Fitting a nanobody to a strand and loop of a bacterial isoaspartyl methyltransferase

The chemical problem at this site was to satisfy greasy side chains, exposed backbone and charged groups all at once. The target, a bacterial protein-L-isoaspartate O-methyltransferase, offered that mixture across its strands, loops and a short stretch of helix. No structure or affinity here was measured; poses and binding outcomes alike are predictions.

Target sequence: MTDAVRRRAAEAMRRTPRADFLPPEEAARAGHDGPLPIGGGQTSSQPRTVLDMLELLDVRPGQRVLDVGAGSGWTTAILADLVGPQGRVTGVERVSALADRAASSVASAGRPWATVHRAQPDVLGLPGEAPYDRVLVSAMADRMPTSLVEQLVVAGVLVAPVAGRMLRVTRTTGAPVVEEHGWYSFVPLVVDGDDW

Starting nanobody: EVQLVESGGGLVQPGGSLRLSCTTSTSISSFNGVGWYRQAPGKQRELVASILLRDLLLYADSMKGRFTISRDNARNTVFLEMNNLTTEDTAVYYCNANIARRGQEPENYWGQGTQVTVSS

Numbering is sequential along each chain, not by an antibody scheme, so every residue above 120 is the target's. At the start, the nanobody's CDR2 leucines lay against target Met144, Thr146, Arg165, Pro176 and Val178, and its Asp55 paired with Arg165. CDR3 and framework Tyr37 held the target loop from Thr172 to Ala175, while Asn32 of CDR1 met the adjoining strand. Each trial was compared with the parent, the best design up to that point.

The first trial combined Leu57→Phe in CDR2 with Pro106→Ile in CDR3 and was predicted to give a poorer binder. Position 57 only grazed target Met144 with either side chain. Ile106 kept the proline's contacts with Thr172 and Val177 and added Thr170, so the contacts did not explain the loss. Removing proline may have loosened the loop.

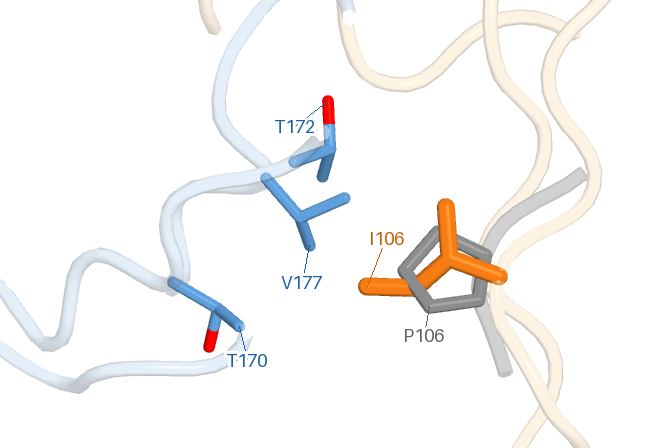
Pro106→Ile near target Thr170, Thr172 and Val177, with the old side chain gray, the new one orange and target residues blue, as in all close-ups. Only one of the repeated predictions is pictured each time, with dashes for its possible hydrogen bonds; the description keeps to bonds found in a majority of the models.

After Leu56→Phe and Leu57→Ile in CDR2, modelled binding was worse than the parent's. Leu56 had rested on target Arg165, and the ring also reached Met144, Val162 and Leu167, while position 57 stayed peripheral. The binder's Arg54 gained a salt bridge to Glu180 but approached the like-charged Arg165, and Tyr37 lost its packing on Ala175. Accommodating the ring may have cost more than it returned.

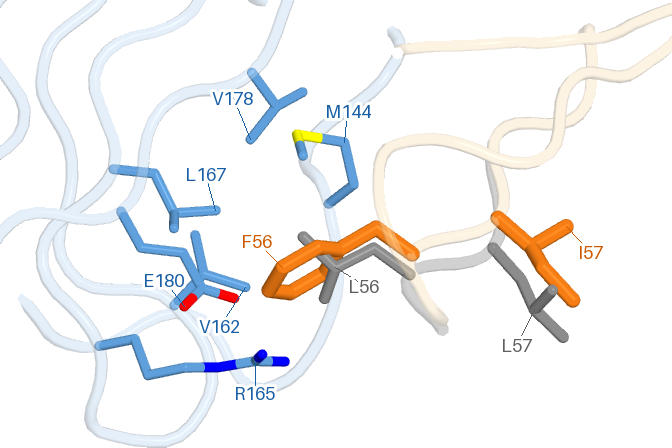
Leu56→Phe and Leu57→Ile with target Met144, Val162, Arg165 and Leu167.

Asn32→Ser in CDR1 with Ile99→Arg in CDR3 pointed to a loss of predicted affinity. Asn32 had packed on target Val177 and hydrogen-bonded to the backbone of Val178; serine, probably too short, hardly reached either. Arg99 merely brushed Val177, where isoleucine had made no lasting contact. New packing by the binder's Asn98 and Ala100 apparently did not compensate.

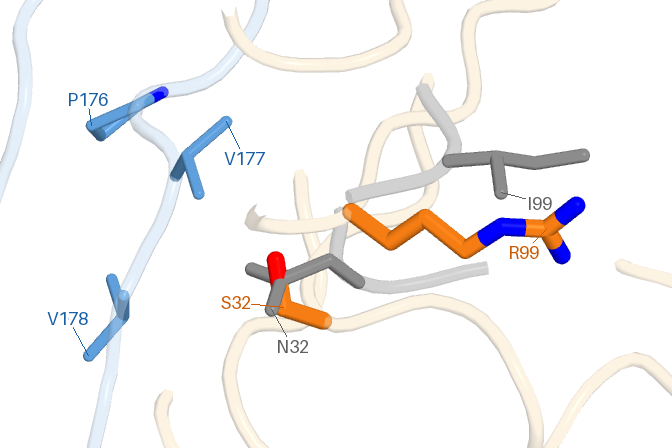
Asn32→Ser and Ile99→Arg with target Pro176, Val177 and Val178.

With Asn32→Thr and Ala100→Gly, the nanobody was expected to bind far more loosely. Both original residues had packed on target Val177, and the variant had no reliable pose. Threonine lacks the amide's reach and glycine removes a methyl group, so either could have weakened that grip.

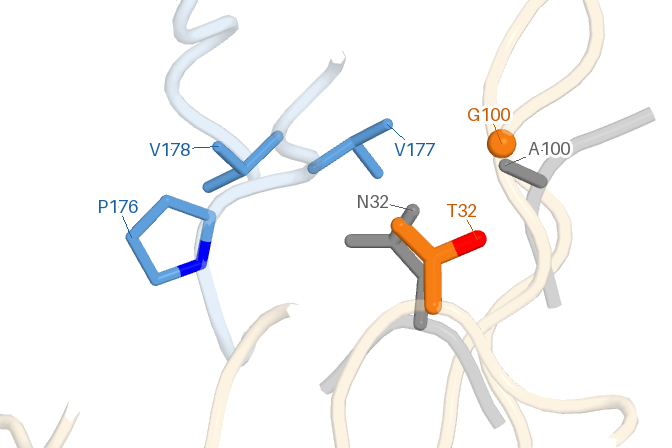
Asn32→Thr and Ala100→Gly beside target Pro176, Val177 and Val178.

Tyr59→Asn in CDR2 and Asn98→Glu in CDR3 were predicted to leave a much poorer binder, without a dependable placement. In the parent, the backbone of Tyr59 bonded to target Thr146, and Asn98 to the backbone of Ala175. A carboxylate would be awkward among the loop's carbonyls, although this trial could not separate the substitutions.

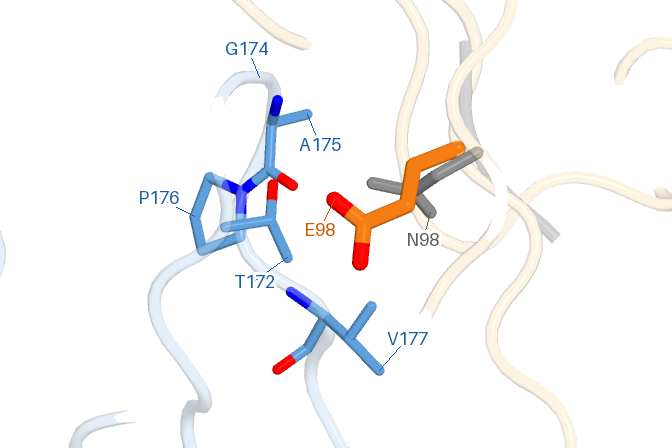
Asn98→Glu, laid onto the parent's pose, with target Gly174, Ala175 and Pro176.

Computed binding after Leu56→Ile and Asn98→Thr was better than the parent's. Ile56 extended the leucine's contact with target Arg165 to Met144 and Leu167. Thr98 kept the hydrogen bond to the Ala175 backbone and packed on that residue too. The binder's Asn108 gained a bond to the Gly174 backbone, while Tyr37 gave up its packing on Ala175. Compact, branched side chains seemed to suit both places, though neither could take sole credit. Both were carried forward.

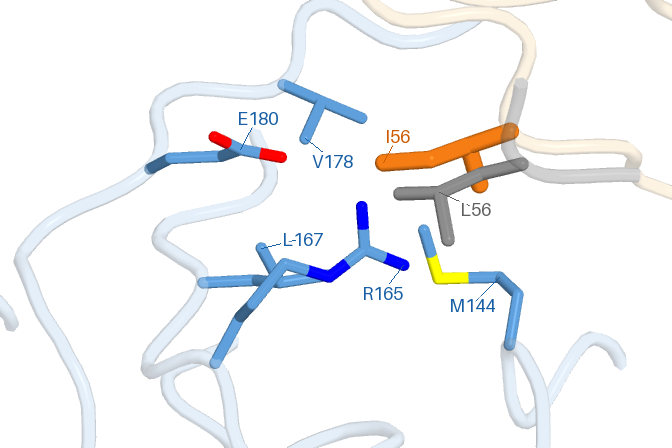
Leu56→Ile with target Met144, Arg165 and Leu167.

Leu52→Asn with Leu57→Ile, both in CDR2, signalled a large drop in predicted affinity, and no convincing pose emerged. Leu52 had lain on target Pro176 and Val178, whereas Leu57 only skimmed Met144. The likelier cause was burying a polar amide against those nonpolar side chains.

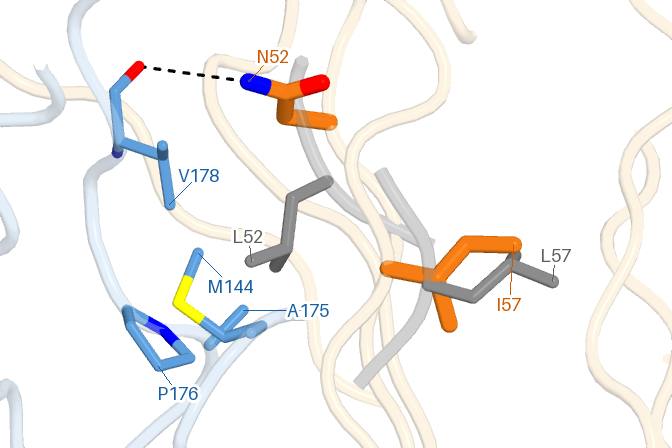
Leu52→Asn and Leu57→Ile near target Met144, Pro176 and Val178.

Arg54→Ala alone, in CDR2, was modelled as binding far more loosely. The arginine had no persistent target contact, and alanine only brushed Arg165 and Glu180, so the contacts offered no explanation. An effect on loop shape or longer-range electrostatics was possible.

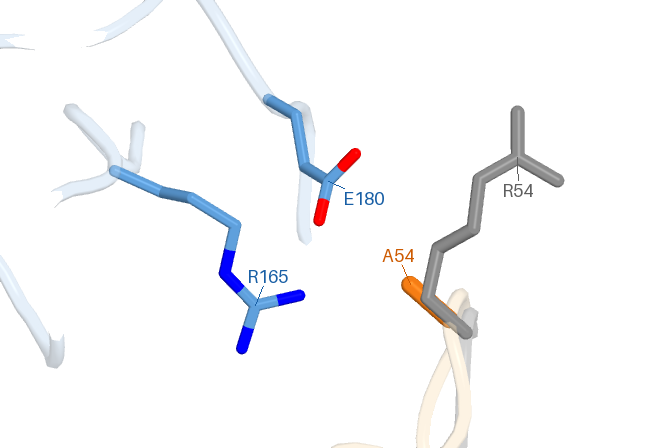
Arg54→Ala near target Arg165 and Glu180.

Against the parent, Leu52→Ile and Leu58→Ser were predicted to make a much poorer binder. Ile52 still met target Pro176 and Val178, but serine largely abandoned the patch of Met144, Thr146 and Pro176 that Leu58 had covered. Ile56 lost Leu167, the hydrogen bonds from Tyr59 and Thr98 disappeared, and the binder's Lys64 approached the like-charged Arg143. The disturbance seemed to spread well beyond the substituted positions.

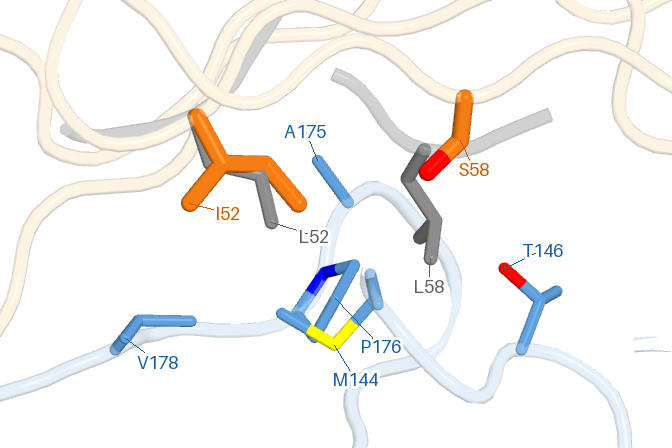
Leu52→Ile and Leu58→Ser with target Met144, Thr146, Pro176 and Val178.

Following Thr98→Gly and Ala100→Val in CDR3, expected binding was far worse, and the pose became uncertain. Glycine removed the side chain that had met target Ala175, while valine added bulk where alanine had fitted against Val177. Added flexibility, crowding or both could have been responsible.

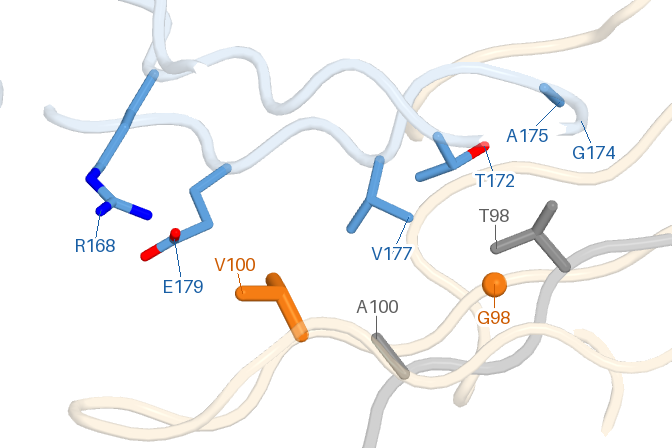
Thr98→Gly and Ala100→Val with target Gly174, Ala175, Val177 and Glu179.

Leu52→Ile with Leu53→Met indicated a large loss of computed affinity and yielded no trustworthy pose. Leu52 had covered target Pro176 and Val178, while Leu53 only grazed Val178 in this parent. Both replacements were hydrophobic, which suggested that shape mattered as well as greasiness.

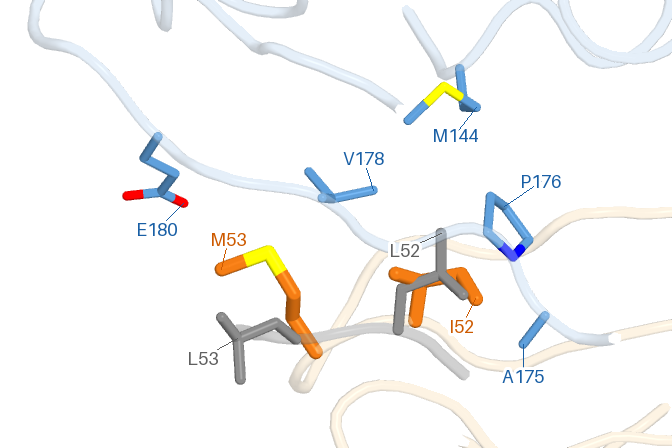
Leu52→Ile and Leu53→Met near target Pro176, Val178 and Glu180.

With Tyr59→Arg and Thr98→Arg, the nanobody was predicted to bind much more loosely and could not be placed reliably. The parent's residues had bonded to target Thr146 and Ala175, respectively. Arginine could retain a backbone bond at 59, but probably fitted poorly where the small Thr98 had nestled against the loop.

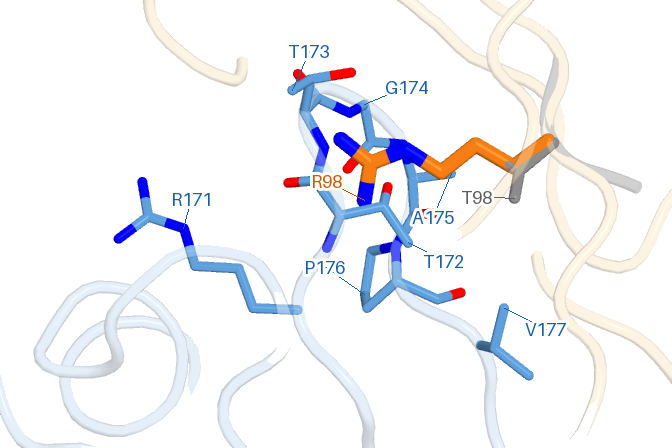
Thr98→Arg, laid onto the parent's pose, with the target loop from Arg171 to Val177.

Tyr59→Asn on its own was predicted to give a better binder. The backbone hydrogen bond to target Thr146 was unchanged, so the contacts did not account for the gain. Asn59 was carried forward. Its earlier failure alongside Asn98→Glu now pointed toward the glutamate, although that parent had been different.

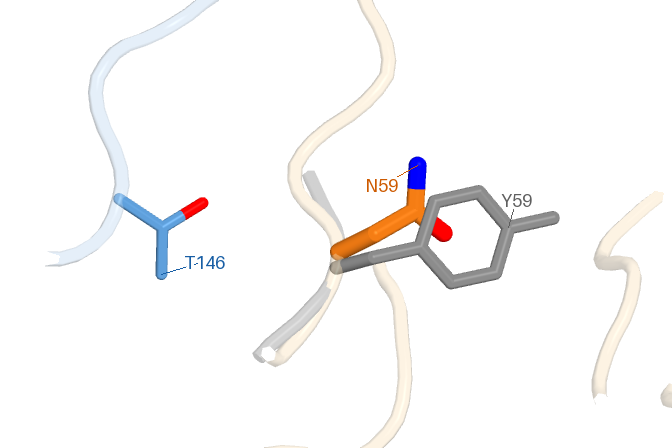
Tyr59→Asn beside target Thr146.

Modelled binding after Asn32→Asp and Leu58→Ala was far worse than the parent's, with no secure pose. Aspartate cannot donate a side-chain hydrogen bond as Asn32 probably did to the target's Val178 backbone. Alanine would leave Met144, Thr146 and Pro176 largely uncovered. Either defect might have sufficed.

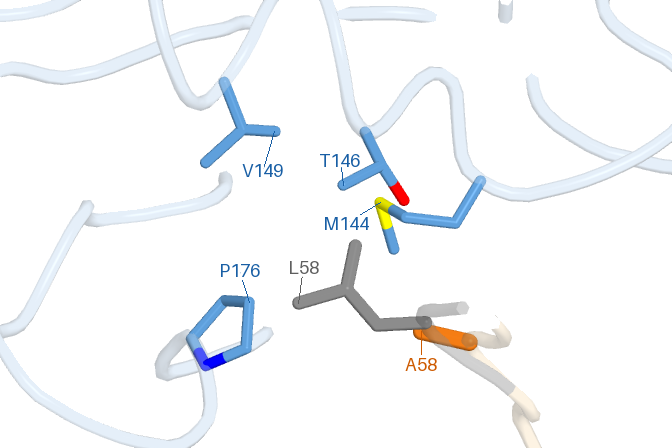
Leu58→Ala with target Met144, Thr146, Val149 and Pro176.

Leu53→Gly with Asn59→Tyr pointed to lower predicted affinity. Leu53 had packed on target Val178 and Glu179 in this parent, and glycine made no lasting contact. Position 59 kept its backbone bond to Thr146. The binder's Ile56 picked up Val178, and Arg54 again paired with Glu180 while nearing Arg165. Because restoring tyrosine undid the previous gain, the loss could not be assigned to glycine alone.

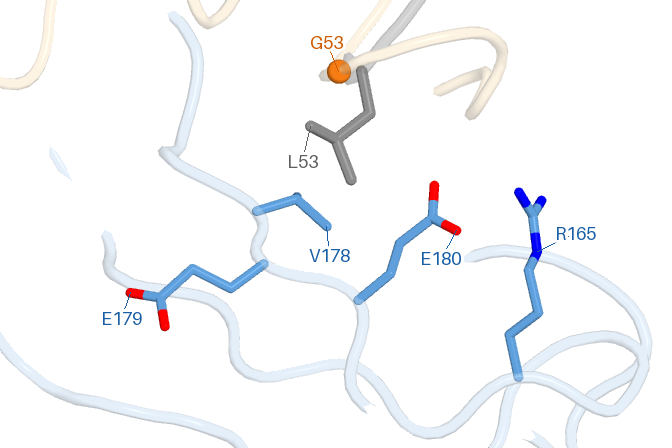
Leu53→Gly with target Arg165, Val178, Glu179 and Glu180.

With Phe31→Leu in CDR1 and Thr98→Val, the nanobody was expected to bind about as well as the parent, which was retained. Neither residue at 31 engaged the target steadily. Valine kept the packing on target Ala175 but lost threonine's hydrogen bond, and the binder's Asp61 slipped off Asp195. Shape at 98 therefore seemed to matter more than the hydroxyl.

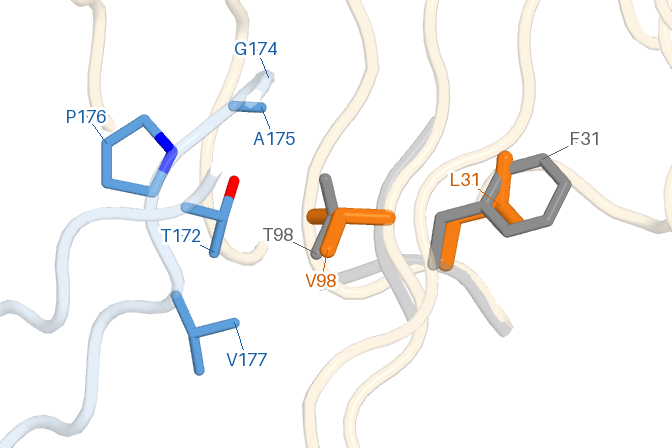
Thr98→Val and Phe31→Leu, with target Thr172, Gly174, Ala175 and Val177.

Leu52→Ile alone was predicted to leave a much poorer binder. Isoleucine still touched target Pro176 and Val178, but Ile56 lost Leu167, and both Leu58 and Asn59 lost Thr146. Framework Trp110 gained only a contact with Thr173. Branching next to the backbone presumably displaced CDR2, and may have contributed to both earlier losses involving this substitution.

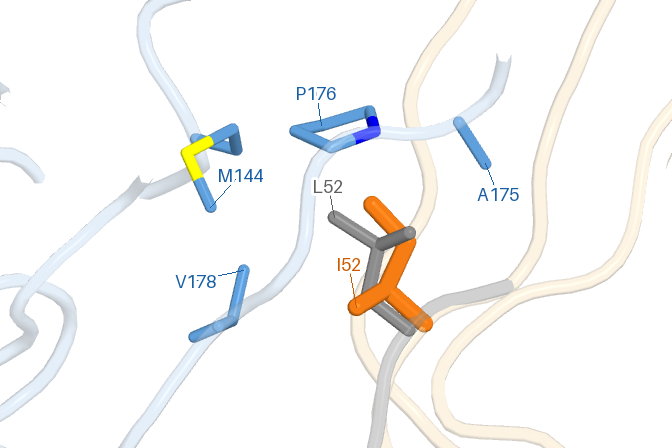
Leu52→Ile with target Met144, Ala175, Pro176 and Val178.

The best design overall carried Leu56→Ile, Tyr59→Asn and Asn98→Thr. It was predicted to bind far better than the starting nanobody, with a confidently modelled interface.

Final nanobody: EVQLVESGGGLVQPGGSLRLSCTTSTSISSFNGVGWYRQAPGKQRELVASILLRDILLNADSMKGRFTISRDNARNTVFLEMNNLTTEDTAVYYCNATIARRGQEPENYWGQGTQVTVSS

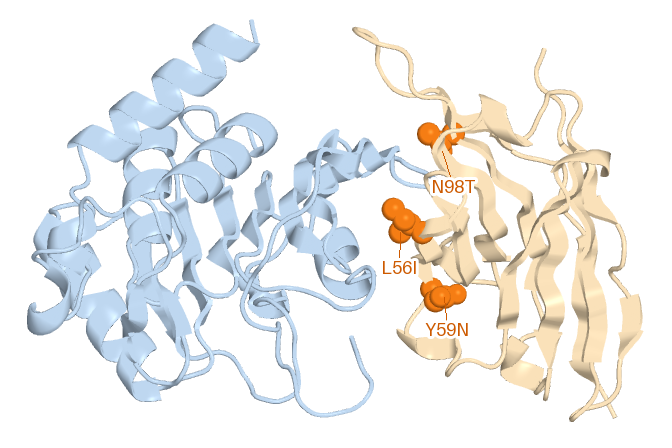
The whole final complex, with the target pale blue, the binder pale orange and side chains that differ from the start as orange spheres.

For this target, the predictions favored closely fitted aliphatic side chains in CDR2: leucine specifically at 52 over Pro176 and Val178, leucine at 58 over Met144, Thr146 and Pro176, and isoleucine at 56 against Met144, Arg165 and Leu167. They also favored keeping Arg54 and preferred asparagine to tyrosine at 59, both for unclear reasons. Along the target's loop and strand, the best models used the Asn32 amide, a small branched threonine or valine at 98, and Ala100 and Pro106 against Val177. The binder's Tyr37, Asn96 and Asn108 bonded to the loop backbone and its Asp55 paired with Arg165, though these were never varied.

The clearest things to avoid were isoleucine at 52 and alanine at 54. Paired substitutions also argued, less firmly, against a polar residue at 52, shortening 58, a ring at 56, replacing Asn32 or Ala100, and charge or glycine at 98. Extra contacts alone did not ensure better predicted binding.